The binder covered a mostly helical surface on the carrier domain of highly-reducing polyketide synthase 1 from Aureobasidium melanogenum, where leucine, isoleucine and valine side chains lay beside polar and charged groups. The binder was a 75-residue minibinder that met this surface with its first and third helices. All structures and binding outcomes described here were computed rather than measured.

Target sequence: KALEVLYGALVTKLAAVLMLSVEEMEPSAAVASYSLDSLAAIEVRNWIAREADANVQVLELLTSPSLMELAKLISKKS

Starting binder: SMLAAAQARIKELLDSLAKYVIRLPAGVGPAEAKKLEGEIEKIIGQLEDILKDYDFPDAKEIVQQAKKVLKKSRQ

This is the structural model for those sequences.
């Protein structure tokens, strides 16, 4: 349940940064497939630190095999 | 401005660095791993040169993370 809430918030934030709709986000798609550049990744990392109190490294974020796996990583580090 | 040019170059280098670093955990063969390690090392050097003159803490952090990935790959 906490994971589902975190995933939803993450999807919403990432969609906003990418200027995509939430419906365009796939839970199983690799984070790299969304063409997230390094500055956008830093913004997302800062948001994660601020909102989830989790220190996820930028390269960990960019190498995540999916948004669901990223949410799991954030949950583990929270 | 010179600050803006440095920021743009740092962004370009970080994007390139991430592309190479992502490929190392994929379990590439020894020859490809060595090539990627060389490219990563080259980009790190270029970033460090710029970072001597510009305070960009997020870029410094990413460089340190990339160095750790490089060290682990060479073990």
């Amino acid at each position: 349940k906490a994971l589902e809430v975190l995933y939803g918030a993450l999807v919403t934030k990432l969609a906003a940064v990418l200027m995509l709709s939430v419906e365009e986000m796939e839970p199983s798609a690799a984070v790299a497939s969304y063409s997230l550049d390094s500055l956008a990744a830093i913004e997302v990392r800062n948001w994660i630190a601020r909102e989830a109190d989790a220190n996820v490294q930028v390269l960990e974020l960019l190498t995540s095999p999916s948004l669901m796996e990223l949410a799991k990583l954030i949950s583990k580090k929270s | 401005s010179m600050l803006a040019a440095a920021q743009a170059r740092i962004k370009e280098l970080l994007d390139s660095l991430a592309k190479y670093v992502i490929r190392l955990p994929a379990g590439v063969g020894p020859a490809e791993a060595k090539k990627l390690e060389g490219e990563i090392e080259k980009i790190i050097g270029q970033l460090e040169d710029i970072l001597k003159d510009y305070d960009f803490p997020d870029a410094k952090e990413i460089v340190q993370q990339a160095k750790k990935v490089l060290k682990k790959s060479r073990q």

Each mutant was made from the current lead, initially the starting binder, and compared with it.

## Mutant 1: A66L

Binder Ala66, in helix 3, only grazed target Leu59. With A66L, predicted binding moved downward. The mutant could not be placed reliably on the target, so crowding by the larger side chain was only a possible explanation.

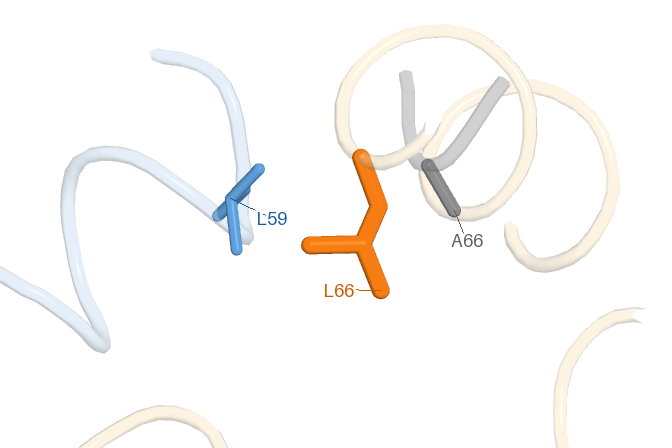
A66L beside target Leu59, with the old side chain in gray, the new one in orange and the target residue in blue. Dashes in these pictures mark polar contacts in a single prediction; the discussion ignores those that don't recur across predictions.

## Mutant 2: D15Y

Binder Asp15, in helix 1, hydrogen-bonded to the side chain and backbone of target Ser38. Taken on its own, D15Y was predicted to disfavor binding strongly. No dependable binding geometry emerged. A bulky ring probably could not reproduce the bonds of the short carboxylate.

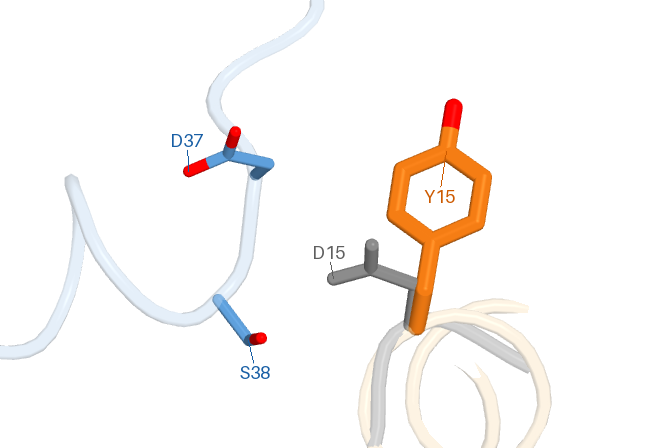
D15Y, superimposed on the earlier design's pose, with target Asp37 and Ser38.

## Mutant 3: Q65E

Binder Gln65, in helix 3, lay against target Gln57 and Leu59 and hydrogen-bonded to the Leu59 backbone. When Q65E was introduced, predicted binding improved greatly, and this mutant became the current lead. Glu65 kept those contacts and also bonded to the backbone of target Val58, while binder Val21 came against Leu59. Both carboxylate oxygens can accept hydrogen bonds, which probably suited these backbone NH groups better than glutamine's amide did.

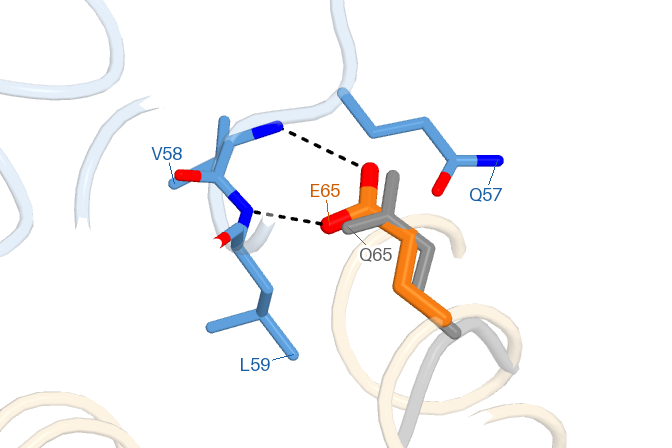
Q65E with target Gln57, Val58 and Leu59.

## Mutant 4: I62F

Binder Ile62, in helix 3, nestled against target Ile42, Val58 and Leu59. Carrying I62F, the binder was predicted to bind far worse than the current lead. Phe62 lost touch with Ile42. In helix 1, binder Leu14 left target Ser38, and binder Ile22 exchanged target Ala32 for Thr63, suggesting that the ring fitted poorly and shifted the binder.

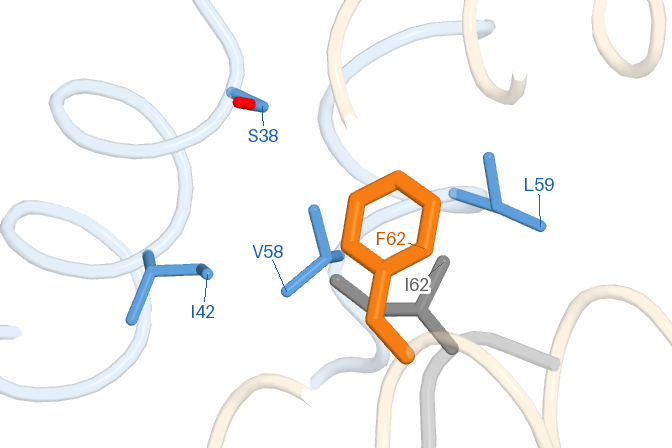
I62F with target Ser38, Ile42, Val58 and Leu59.

## Mutant 5: D58Y

Binder Asp58, in helix 3, touched target Ile42 and formed a salt bridge with target Arg45. With D58Y, the binder's modelled hold loosened greatly, and its placement became uncertain. Removing a negative partner of Arg45 while adding bulk was the likely cause.

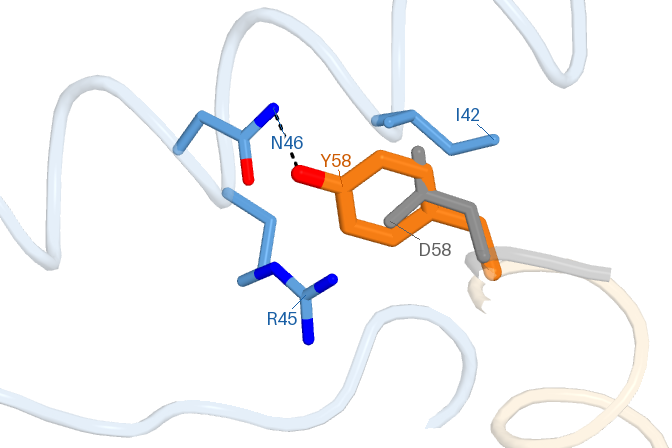
D58Y with target Ile42, Arg45 and Asn46.

## Mutant 6: I62M

This replacement put a flexible, unbranched chain where binder Ile62 met target Ile42, Val58 and Leu59. The predicted direction of binding was steeply downward. Met62 reached only Val58 and Leu59, and binder Leu14 parted from target Ser38. Hydrophobicity alone seemed insufficient without isoleucine's compact, branched shape.

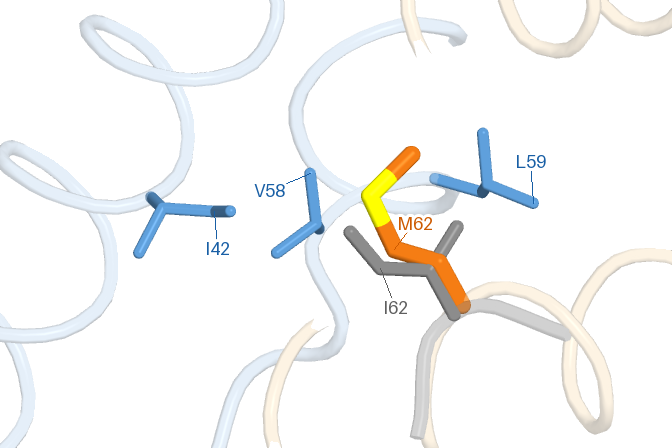
I62M with target Ile42, Val58 and Leu59.

## Mutant 7: K11L

Binder Lys11, in helix 1, formed a salt bridge with target Asp37 and rested on target Leu39. By itself, K11L appeared neutral for predicted binding and was not retained. Leu11 lost the salt bridge but still touched Leu39, while binder Asp15 gained contact with Asp37 and a backbone hydrogen bond with target Ser38. Either the bridge contributed little or these gains offset its loss.

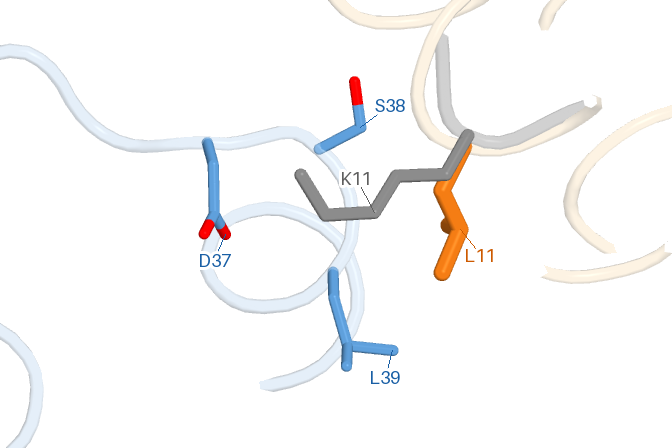
K11L with target Asp37, Ser38 and Leu39.

## Mutant 8: E65S

Binder Glu65 contacted target Gln57 and Leu59 and hydrogen-bonded to the backbone of Val58 and Leu59. When E65S was introduced, predicted binding weakened. Ser65 retained only the packing against Leu59, probably because it was too short to reach the backbone. A new bond from binder Glu61 to the Val58 backbone apparently did not compensate.

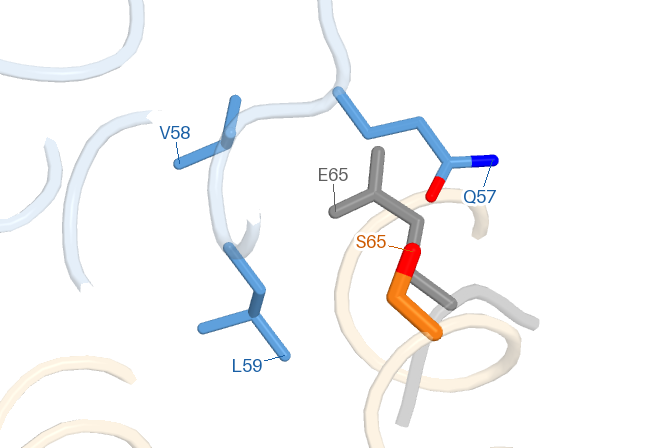
E65S with target Gln57, Val58 and Leu59.

## Mutant 9: K11R

This replacement preserved the charge of binder Lys11, which paired with target Asp37 and touched Leu39. Carrying K11R, the binder was expected to bind worse than the current lead. Arg11 still met Leu39 but formed no salt bridge. Its larger head group may have been hard to position, and, unlike leucine, it brought no new contacts elsewhere.

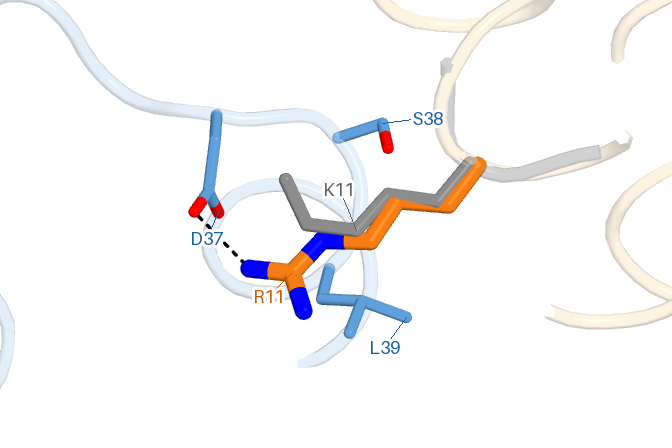
K11R with target Asp37, Ser38 and Leu39.

## Mutant 10: I62N

Here an amide side chain replaced binder Ile62 against target Ile42, Val58 and Leu59. With I62N, the predicted grip slackened severely, and no reliable complex was obtained. These hydrocarbon side chains offered no hydrogen-bond partners, so burying a polar group among them was probably costly.

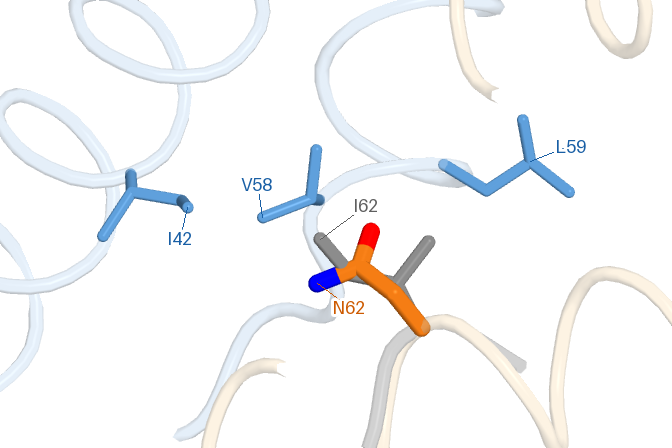
I62N with target Ile42, Val58 and Leu59.

## Mutant 11: I10T

Binder Ile10, in helix 1, made no consistent contact with the target. For I10T, predicted binding moved upward, and the replacement joined Q65E in the current lead. The smaller, more polar Thr10 had no regular partner on the target either, so the contacts did not explain the gain.

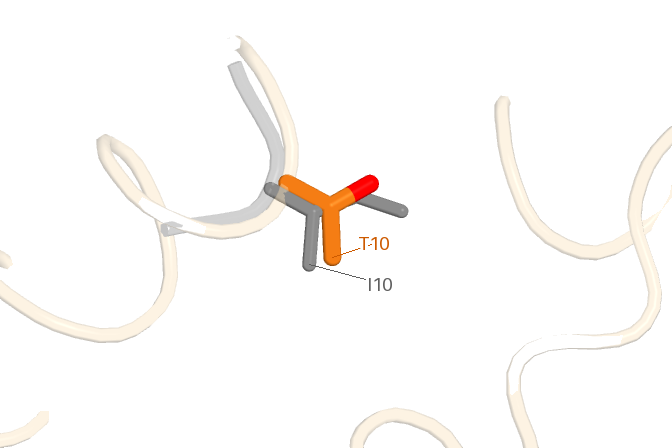
I10T, with no target residue near enough to be drawn.

## Mutant 12: K11W

A large indole ring replaced the chain of binder Lys11, the partner of target Asp37 and Leu39. Taken alone, K11W was computed to disfavor binding strongly. Trp11 touched target Leu39 and Ile42, and binder Asp15 gained a backbone hydrogen bond with target Ser38. However, the salt bridge disappeared and binder Leu14 left Ser38. Together with leucine and arginine, this suggested that size mattered more than charge here.

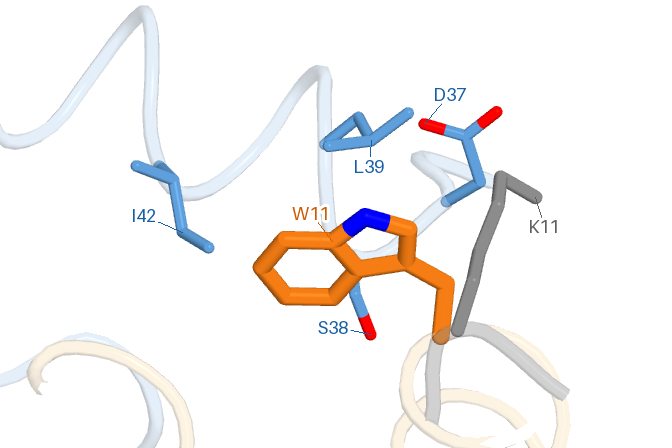
K11W with target Asp37, Ser38, Leu39 and Ile42.

## Mutant 13: P25V

Binder Pro25, in helix 1, had no persistent target contact. Once P25V was introduced, predicted binding improved greatly, and the replacement was added to the current lead. Val25 settled against target Thr63. Its branched hydrocarbon probably extended the interface, perhaps by meeting the threonine methyl group, although removing proline may also have altered the backbone.

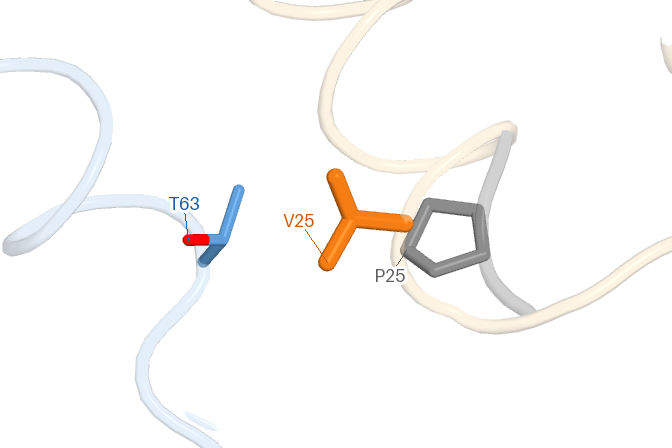
P25V with target Thr63.

## Mutant 14: D58W

Binder Asp58 lay against target Ile42 and paired with Arg45. Carrying D58W, the binder was predicted to bind less well than the current lead. Trp58 touched target Leu39 and Ile42, and binder Glu65 gained packing against target Val58, but the salt bridge vanished and binder Leu14 left target Ser38. As with tyrosine, aromatic surface seemed a poor substitute for a small, charged side chain.

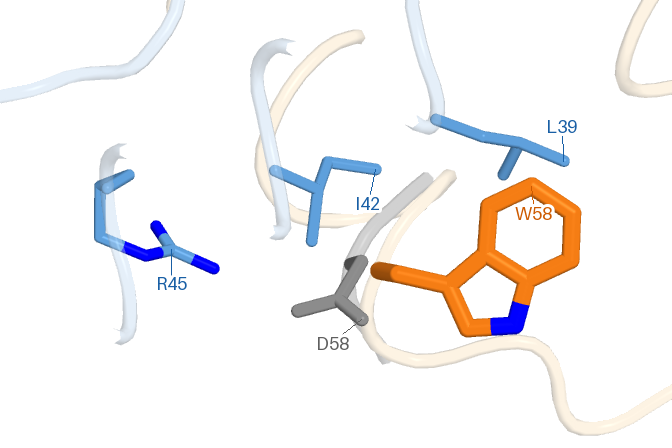
D58W with target Leu39, Ile42 and Arg45.

## Mutant 15: V21L

Binder Val21, in helix 1, rested on target Leu59. With V21L, the modelled hold on the target loosened. Leu21 kept that contact, but binder Leu14 lost target Ser38, and binder Asp15 came close to the similarly charged target Asp37. The longer side chain may have nudged helix 1 into a less favorable position.

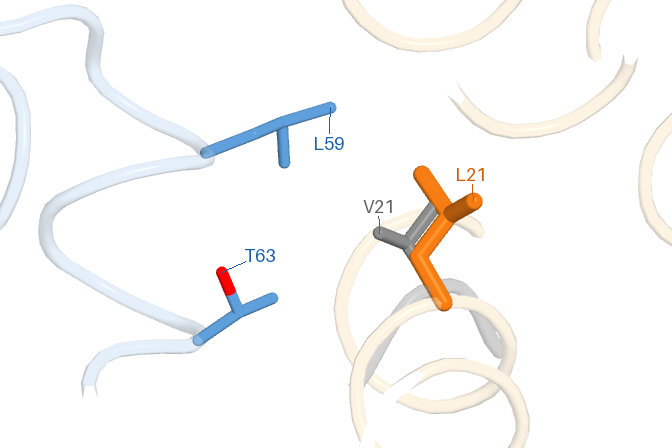
V21L with target Leu59 and Thr63.

## Mutant 16: A31E

Binder Ala31, in helix 2, had no stable partner on the target. For A31E, predicted binding showed no clear movement, and the current lead stood. Glu31 found no lasting partner either, so the added charge probably lay too far from the interface to matter.

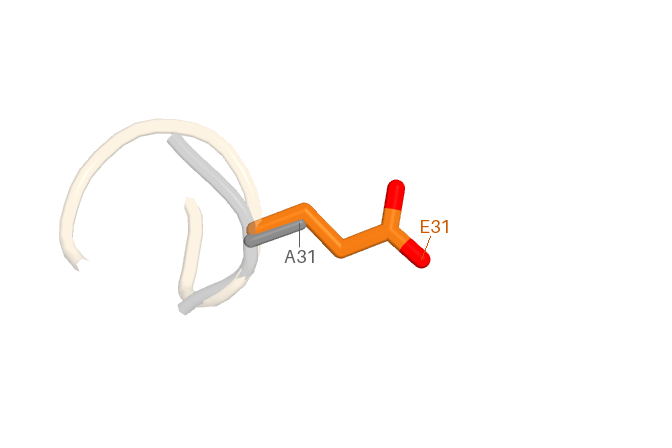
A31E, with no target residue within drawing range.

## The resulting binder and its interface

The best design carried I10T, P25V and Q65E. It was predicted to bind far better than the starting binder, and its interface was modelled with confidence.

Final binder: SMLAAAQARTKELLDSLAKYVIRLVAGVGPAEAKKLEGEIEKIIGQLEDILKDYDFPDAKEIVQEAKKVLKKSRQ

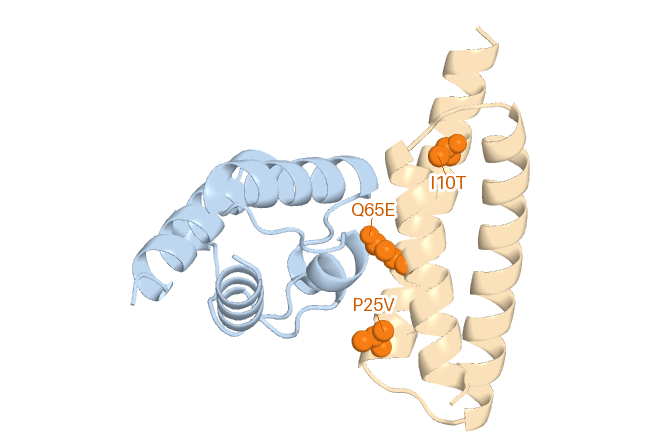
The whole final complex, with the target in pale blue, the binder in pale orange and the side chains that differ from the start as orange spheres.

The predictions favored compact, branched side chains against the target's hydrophobic surface. Binder Ile62 met target Ile42, Val58 and Leu59, and its aromatic, unbranched and polar replacements all fared far worse. Along helix 1, binder Val21 covered target Leu59, binder Ile22 met target Ala32 and Leu62, and binder Val25 reached target Thr63.

Around this packing, the predictions favored acidic binder residues: Asp15 for target Ser38, Glu65 for the backbone of target Val58 and Leu59, and Asp58, accompanied by the untested Glu61, for target Arg45. Binder position 11 accepted lysine or leucine against target Leu39, and threonine was preferred to isoleucine at position 10 for reasons that remained unclear.

They disfavored shortening binder Glu65 to serine and adding bulk at binder positions 11, 15, 21, 58, 62 and 66. Every mutant seen to lose the contact between binder Leu14 and target Ser38 was predicted to bind worse, even when it gained contacts elsewhere.